# Editing a helical minibinder against acyl carrier protein

Target, acyl carrier protein: MSGQLAELNLEELREVVAKVLDIEAEELTDDADFVDDLEVDSLMALEVVVVLEKKYGVKIPESELKEFTCLSRAYELLQAKVQAR

Starting binder, 77 residues: SKRRLRRIRLRLRAILRRNAGKGNFPELRKFFRNFLRYEQGLISEEEFRELKRNFIEFLKSGKLSPEIAEEFEEALQ

A model of the two together, with the target as the first chain:
């Protein structure tokens, strides 16, 4: 592994998000819907977003929170932001 | 301290959850998001002091029920 900080690791993201949500990483599957399958509410979503902003040094505007429906979509958005910074 | 900030975060979140759907006050969500940012070290002590002052002014504005406003004031102690 090159050790570059510009590339987002999906398994690292899974562990970080699962820890914030207080669930097992195995429960946080790629396509599990945060609201419908994992019972994430808007306040938990804010907690996740702020932790991700801190960890990856990115800014996630409120308007983009609607795209955080599952881990894979969150990964795509974050990967784009990490690459663009 | 980090333990105190975590306690405040949990209290704020509980109040917000108990009162979800009892009015749309963007000031509540805005303060909570900025409190989270302060807890994570993303905003300065000075910035947070200003945010807290503005939030306390909102709590005293009369827009919220006195009971809910008092819950928030107590949570911040």
């Amino acid at each position: 592994m090159s050790g570059q900080l510009a590339e987002l690791n999906l398994e690292e993201l899974r562990e970080v998000v699962a820890k914030v949500l207080d669930i097992e990483a195995e429960e946080l599957t790629d396509d599990a819907d945060f609201v419908d399958d994992l019972e994430v509410d808007s306040l938990m979503a804010l907690e996740v977003v702020v932790v991700l902003e801190k960890k990856y040094g990115v800014k996630i505007p409120e308007s983009e929170l609607k795209e955080f429906t599952c881990l894979s979509r969150a990964y795509e958005l974050l990967q784009a932001k990490v690459q663009a910074r | 301290s980090k333990r105190r900030l975590r306690r405040i975060r949990l209290r704020l979140r509980a109040i917000l959850r108990r009162n979800a759907g009892k009015g749309n006050f963007p000031e509540l969500r805005k303060f909570f998001r900025n409190f989270l940012r302060y807890e994570q070290g993303l905003i300065s002590e000075e910035e947070f002091r200003e945010l807290k002052r503005n939030f306390i002014e909102f709590l005293k504005s009369g827009k919220l029920s006195p009971e809910i406003a008092e819950e928030f004031e107590e949570a911040l102690q």

The site is a mostly helical stretch of the target where hydrophobic Leu43, Leu46 and Val50 lie among acidic Asp41, Glu47, Glu53 and Glu62, with Lys54 toward one end. All structures and binding outcomes here are computed, and none has been tested experimentally.

From its first helix, the starting binder lays Leu16 on target Leu43, pairs Arg9 and Arg13 with Glu47, and pairs Arg17 with Asp41. Its second helix sets Phe32 and Leu36 against the target's leucines, while Arg29, Arg33 and Arg37 form salt bridges to Glu62, Glu53 or both. Binder Gln40 and Leu42 reach target Lys54.

Every edit is to the binder, and each candidate is built on and compared with the current lead, initially the starting design.

## Arg29Glu/Phe32His

With Arg29Glu/Phe32His, predicted binding is greatly reduced, and the binder has no dependable placement. In the lead, Arg29 lies on target Leu46 and pairs with Glu62, while Phe32 covers Leu43. Glutamate is probably repelled by this acidic surface, and histidine is a more polar cover for a leucine, but their effects cannot be separated.

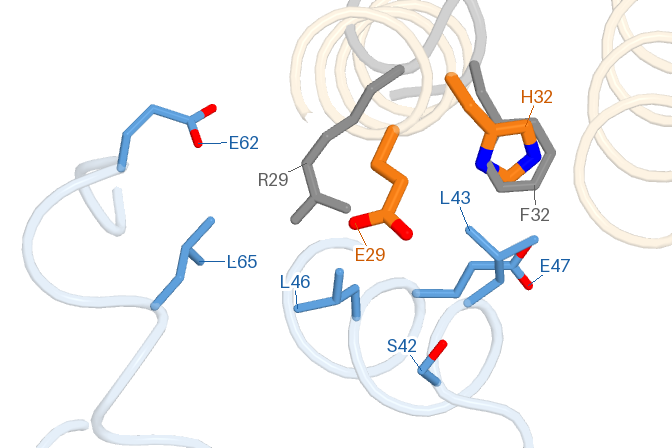
Arg29Glu/Phe32His near target Leu43, Leu46 and Glu62, with old side chains in gray, new ones in orange and target residues in blue. Dashes in these pictures mark polar contacts in a single prediction; the discussion ignores those that don't recur across predictions.

## Arg29Glu/Phe32His/Leu51Lys

Adding Leu51Lys to the same pair also leaves predicted binding far below the lead's, again without a credible complex. Binder Leu51 sits in the third helix and makes no consistent target contact. A lysine there offsets part of the lost positive charge, but apparently cannot replace what the interface gives up.

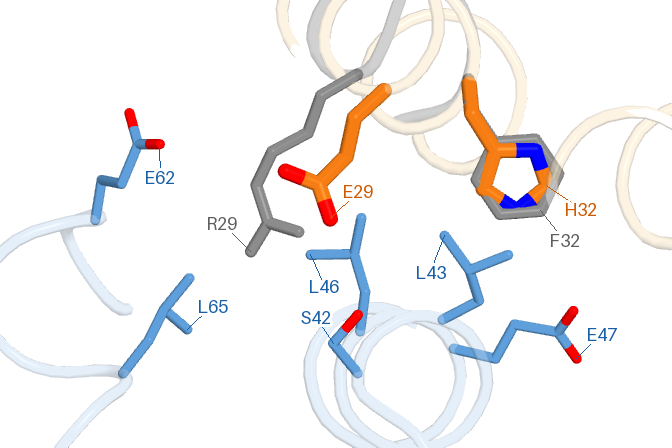
The Arg29Glu and Phe32His edits beside target Ser42, Leu43, Leu46 and Glu62.

## Arg29Lys/Phe32Tyr

Arg29Lys/Phe32Tyr improves predicted binding and becomes the current lead. Lys29 keeps the positive charge, trading the Glu62 salt bridge for a hydrogen bond to target Ser42. Tyr32 still covers Leu43 and adds a hydrogen bond to Glu47, although binder Arg9 and Arg33 each lose a salt bridge. A ring with a hydroxyl plausibly suits a spot where a leucine adjoins a carboxylate, but neither edit is tested alone.

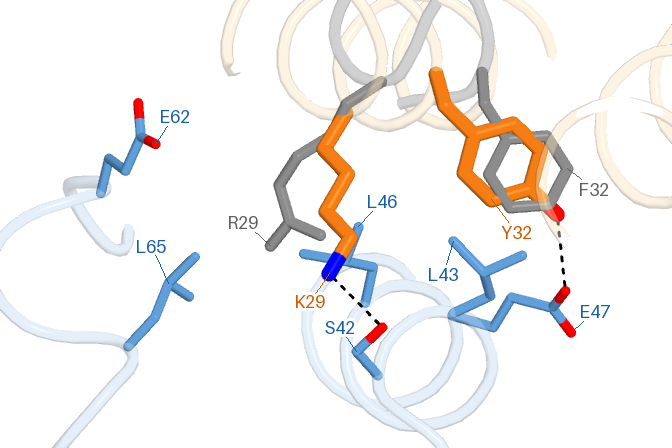
Arg29Lys/Phe32Tyr with target Ser42, Leu43, Glu47 and Glu62.

## Arg17Ala/Tyr32His/Arg33Ile

Predicted binding is reduced by Arg17Ala/Tyr32His/Arg33Ile. Ala17 gives up the salt bridge to target Asp41, and His32 only grazes Leu43 and Leu46, with no bond to Glu47. Ile33 rests on Leu46, Val50 and Leu65 but cannot reproduce the arginine's bonds to Glu53 and the Ile60 backbone. Polar contacts disappear at all three positions, so the cost may well be shared.

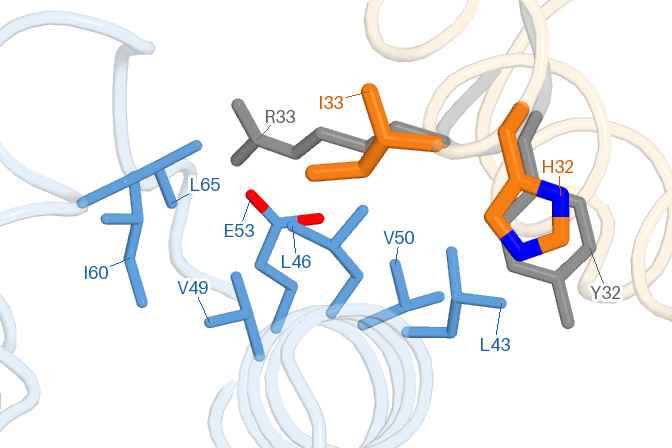
Arg33Ile and Tyr32His near target Leu43, Leu46, Val50, Glu53 and Ile60.

## Leu36Tyr

Leu36Tyr gives improved predicted binding and is carried forward. The leucine lay against target Leu46, Glu47 and Val50; the longer tyrosine leaves Leu46 and extends to Val51. Elsewhere, binder Arg9 regains its salt bridge to Glu47, Tyr32 settles against that same glutamate, and Lys30 meets Glu62. The benefit could come from the ring's reach or from these adjustments.

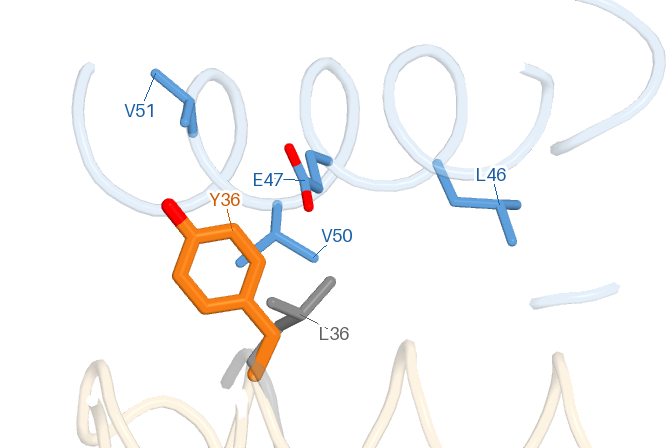
Leu36Tyr against target Leu46, Glu47, Val50 and Val51.

## Leu16Ile/Lys29Arg/Arg37Ser

The next candidate, Leu16Ile/Lys29Arg/Arg37Ser, improves predicted binding and takes over as lead. Ile16 covers target Leu43 as the leucine did. Arg29 recovers the Glu62 salt bridge, in place of the lysine's bond to Ser42. Ser37 is too short for much contact with Val50 or Glu53, so the salt bridge from that position seems dispensable here. The restored arginine is an appealing explanation, though all three edits arrive together.

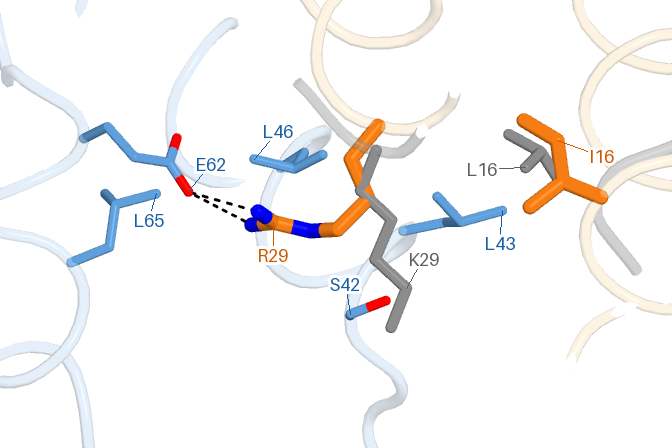
Lys29Arg and Leu16Ile near target Ser42, Leu43, Leu46 and Glu62.

## Tyr36Leu

When Tyr36Leu reverses the earlier edit, predicted binding is improved, making this the current lead. Leu36 releases target Val51 and returns to Leu46. Binder Phe25 now lies on Ser42 and Leu43, Arg29 adds a hydrogen bond to Ser42, and an unfavorable approach of binder Lys2 to target Lys54 disappears. The Arg9 salt bridge is lost again.

Each direction of this swap has now helped once, which suggests that the preferred side chain at position 36 depends on the rest of the binder.

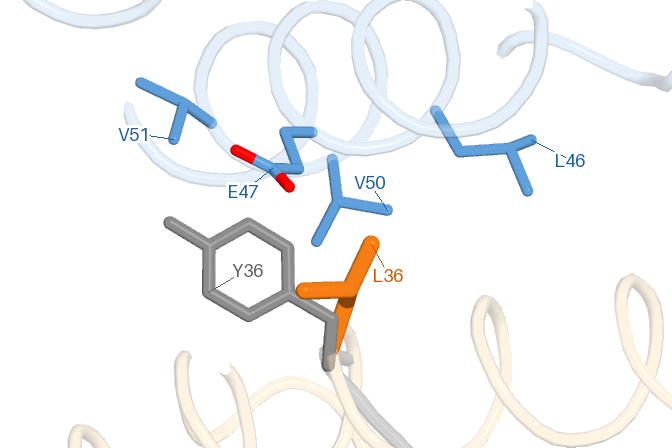
Tyr36Leu beside target Leu46, Glu47, Val50 and Val51.

## Leu36Val

Shortening that side chain with Leu36Val reduces predicted binding. Valine keeps target Glu47 and Val50 but falls short of Leu46, and unlike tyrosine it gains nothing at Val51. Binder Phe25 and Arg29 also lose touch with Leu43. Valine probably covers too little of the hydrophobic strip, and it is a poorer helix former than leucine.

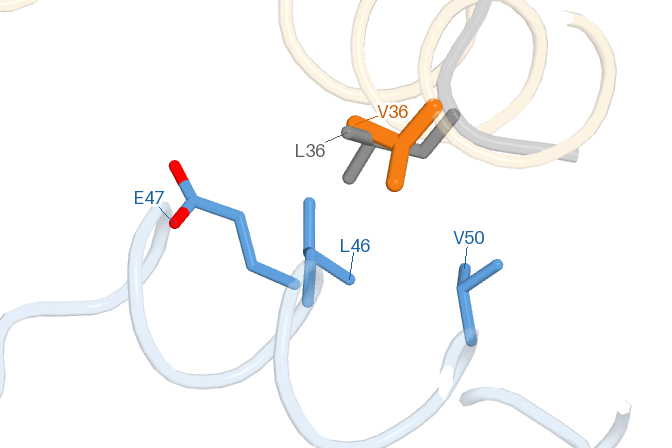
Leu36Val facing target Leu46, Glu47 and Val50.

## Arg29Tyr

Predicted binding is reduced with Arg29Tyr. The arginine lay across target Leu43 and Leu46 while bonding to Ser42 and Glu62; tyrosine simply rests on Ser42 and Leu43. Binder Phe25 loses its contacts, and Arg33 its own link to Glu62. The ring seems an inadequate substitute for a flexible, positive side chain here.

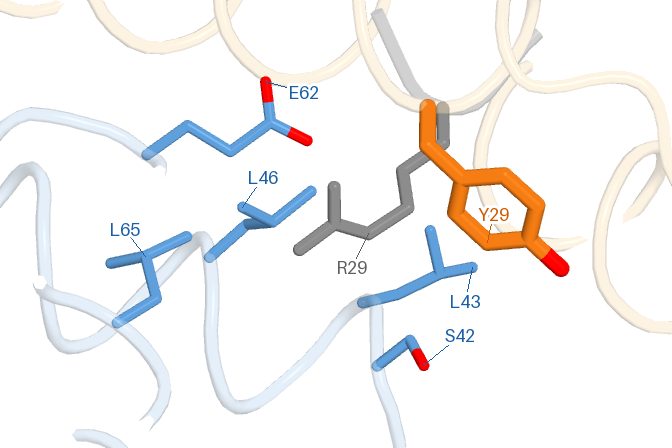
Arg29Tyr near target Ser42, Leu43, Leu46 and Glu62.

## Arg33Tyr

Arg33Tyr sharply reduces predicted binding. Arg33 lay on target Leu46, bridged Glu53 and Glu62, and hydrogen bonded to the Ile60 backbone. Tyrosine keeps none of this and sits on Glu47 and Val50 as the binder shifts, drawing its Arg6 and Arg9 toward target Asp22. Binder Arg13 and Phe25 come off Leu43, suggesting that Arg33 helps set the whole orientation.

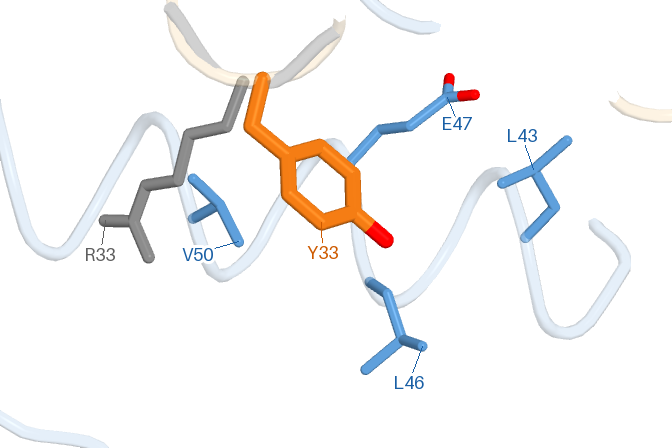
Arg33Tyr with target Leu43, Leu46, Glu47 and Val50, the old binder overlaid on the new pose.

## Ile16Trp/Phe25Asn/Leu36Lys

For Ile16Trp/Phe25Asn/Leu36Lys, predicted binding is heavily reduced. Trp16 spreads from target Leu43 onto Asp41 and Ser42, while Asn25 loses the phenylalanine's hold on Ser42 and Leu43. Lys36 forms a salt bridge with Glu47 but leaves Leu46. New contacts evidently need not make a better interface; lost hydrophobic cover is one plausible cause, though no single edit can be blamed.

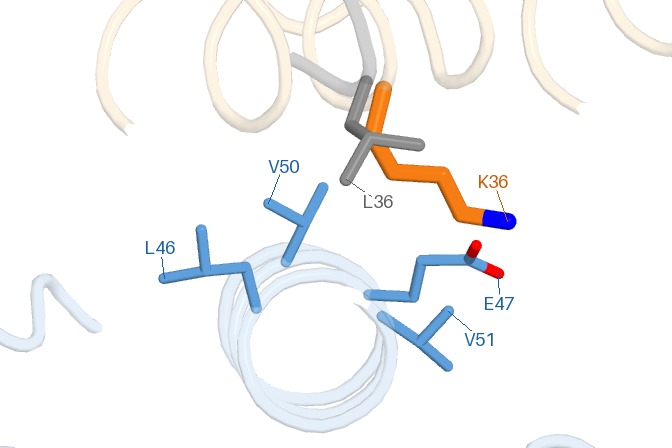
Leu36Lys against target Leu46, Glu47, Val50 and Val51.

## Phe25Tyr

Phe25Tyr leaves predicted binding essentially unchanged, and the lead keeps its phenylalanine. The tyrosine only brushes target Ser42 and Leu43, where the original ring sat more closely. Snug contact from this position therefore appears to matter little by itself, at least while an aromatic ring remains.

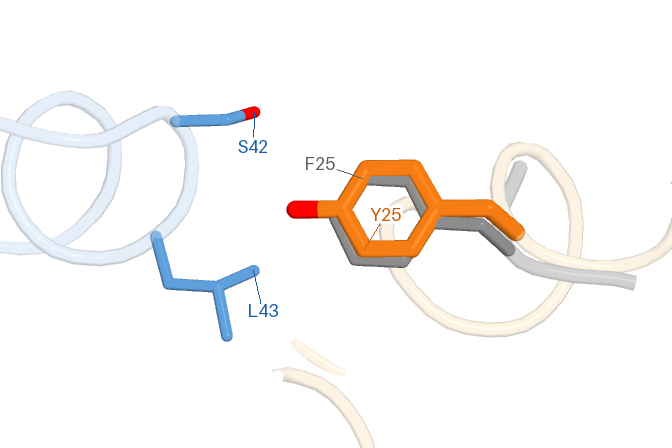
Phe25Tyr beside target Ser42 and Leu43.

## Ile16Asn

A large reduction in predicted binding follows Ile16Asn. Asparagine still touches target Leu43, but presents a polar amide to a hydrocarbon side chain. Binder Phe25 loses its contacts and Arg29 its bond to Ser42, and new salt bridges from Arg9 and Arg13 do not compensate. With leucine and isoleucine both accepted here, the likely requirement is nonpolar cover for Leu43.

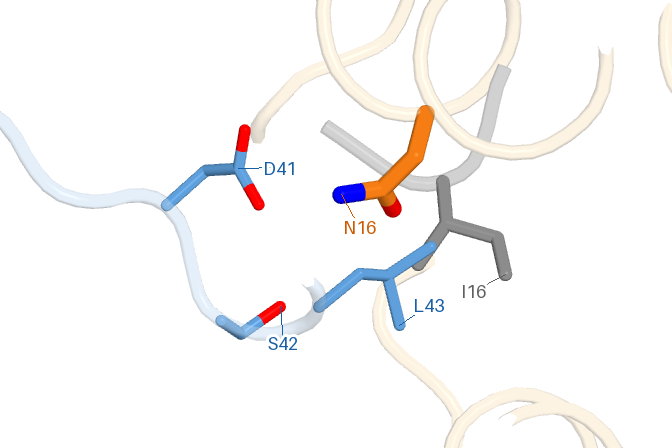
Ile16Asn near target Asp41, Ser42 and Leu43, the old binder overlaid on the new pose.

## Phe25Gln/Arg29Leu

Phe25Gln/Arg29Leu reduces predicted binding. Gln25 makes no lasting contact with the target. Leu29 preserves the packing against target Ser42, Leu43 and Leu46 but can form neither the hydrogen bond nor the salt bridge, and binder Arg33 also lets go of Glu62. This echoes Arg29Tyr in suggesting that packing alone is insufficient at position 29, although the missing ring at 25 may contribute.

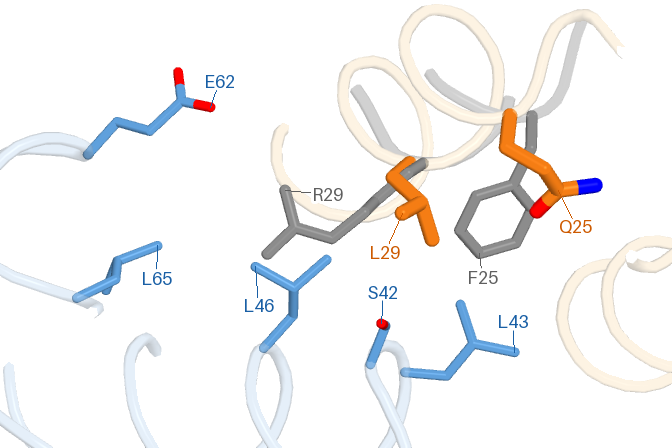
Arg29Leu and Phe25Gln with target Ser42, Leu43, Leu46 and Glu62.

## Arg33Leu

With Arg33Leu, predicted binding is markedly reduced. Leucine finds target Leu46, Glu47 and Val50, but the bonds to Glu53, Glu62 and Ile60 are gone. The binder slides into a different pose, with its Arg6 on target Asp22 and its Arg13 and Phe25 off Leu43. Since an aliphatic and an aromatic replacement behave alike, the missing charged group is the probable cause.

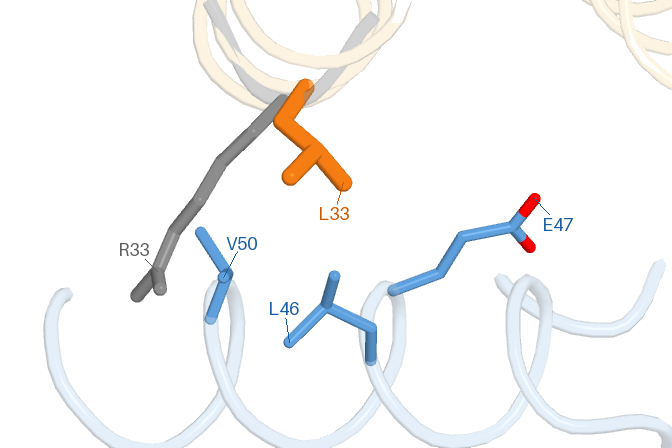
Arg33Leu near target Leu46, Glu47 and Val50, the old binder overlaid on the new pose.

## Phe25Leu/Arg29Glu/Tyr32Arg

Predicted binding is greatly reduced for Phe25Leu/Arg29Glu/Tyr32Arg, which yields no reliable complex. All three original residues touch target Leu43, so the edits remove two rings from that patch while putting a negative charge near Glu62. Every candidate with Glu29 has behaved this way, consistent with repulsion, but each also alters position 32.

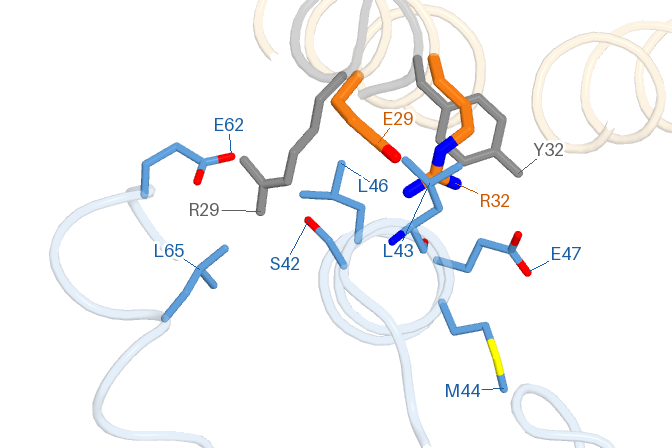
Arg29Glu and Tyr32Arg near target Leu43, Glu47 and Glu62, the variant overlaid on the earlier design's pose.

## Tyr32Arg/Leu36Tyr/Leu42Ile

Tyr32Arg/Leu36Tyr/Leu42Ile severely reduces predicted binding, leaving the binder's position uncertain. In the lead, Tyr32 covers target Leu43 and bonds to Glu47, Leu36 spans Leu46 to Val50, and Leu42, in a loop, rests on Lys54. Tyr36 has been accommodated before and Leu42Ile is conservative, so suspicion falls mainly on Arg32, though it is not isolated.

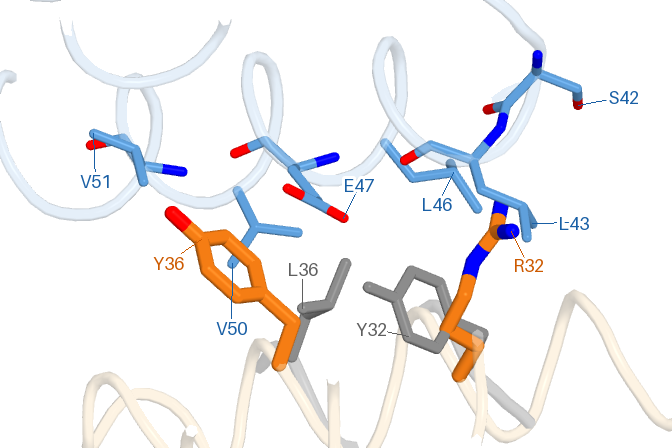
Tyr32Arg and Leu36Tyr near target Leu43, Glu47 and Val50, the variant overlaid on the earlier design's pose.

## Arg33Val

Arg33Val leaves predicted binding greatly reduced, and no convincing pose emerges. There are no new contacts to inspect, but a short, uncharged side chain cannot link target Glu53, Glu62 and the Ile60 backbone as the arginine does. That fits the tyrosine and leucine results at this position.

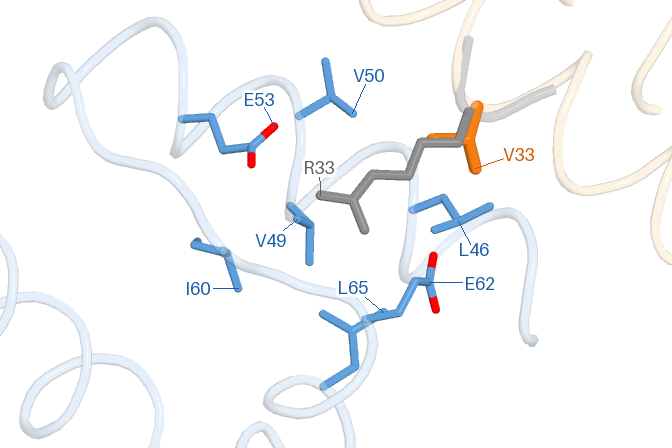
Arg33Val near target Leu46, Glu53, Ile60 and Glu62, the variant overlaid on the earlier design's pose.

## The final design

The best design overall is the lead produced by Tyr36Leu: SKRRLRRIRLRLRAIIRRNAGKGNFPELRKFYRNFLSYEQGLISEEEFRELKRNFIEFLKSGKLSPEIAEEFEEALQ

Positions 29 and 36 have returned to their original residues, so it differs from the start only by Leu16Ile/Phe32Tyr/Arg37Ser. Its predicted binding is greatly improved, and the interface is modelled with confidence.

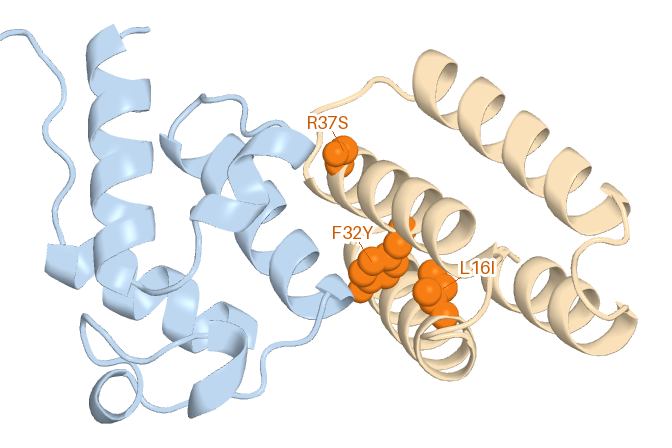
The whole final complex, with the target in pale blue, the binder in pale orange and side chains that differ from the start as orange spheres.

## What this target wants

The predictions favor nonpolar cover over target Leu43, Leu46 and Val50, bordered by positive side chains that reach the surrounding acids. Binder Arg33 is the clearest requirement, tying together target Glu53, Glu62 and the Ile60 backbone. Position 29 favors a long, positive residue, with arginine able to reach both Ser42 and Glu62. Binder Arg13 and Arg17 add salt bridges to Glu47 and Asp41, while Gln40 and Leu42 meet Lys54.

Over target Leu43, the favored binder residues are isoleucine or leucine at 16, phenylalanine or tyrosine at 25, and tyrosine at 32, which also bonds to Glu47. Position 36 needs a sizeable hydrophobic side chain, with leucine preferred in the final setting, whereas 37 can be small.

The predictions argue against uncharged residues at 33, asparagine at 16, and valine at 36 or tyrosine at 29. On the evidence of combined edits only, they also disfavor glutamate at 29 and histidine or arginine at 32. Extra salt bridges elsewhere do not rescue predicted binding once the central contacts are disturbed.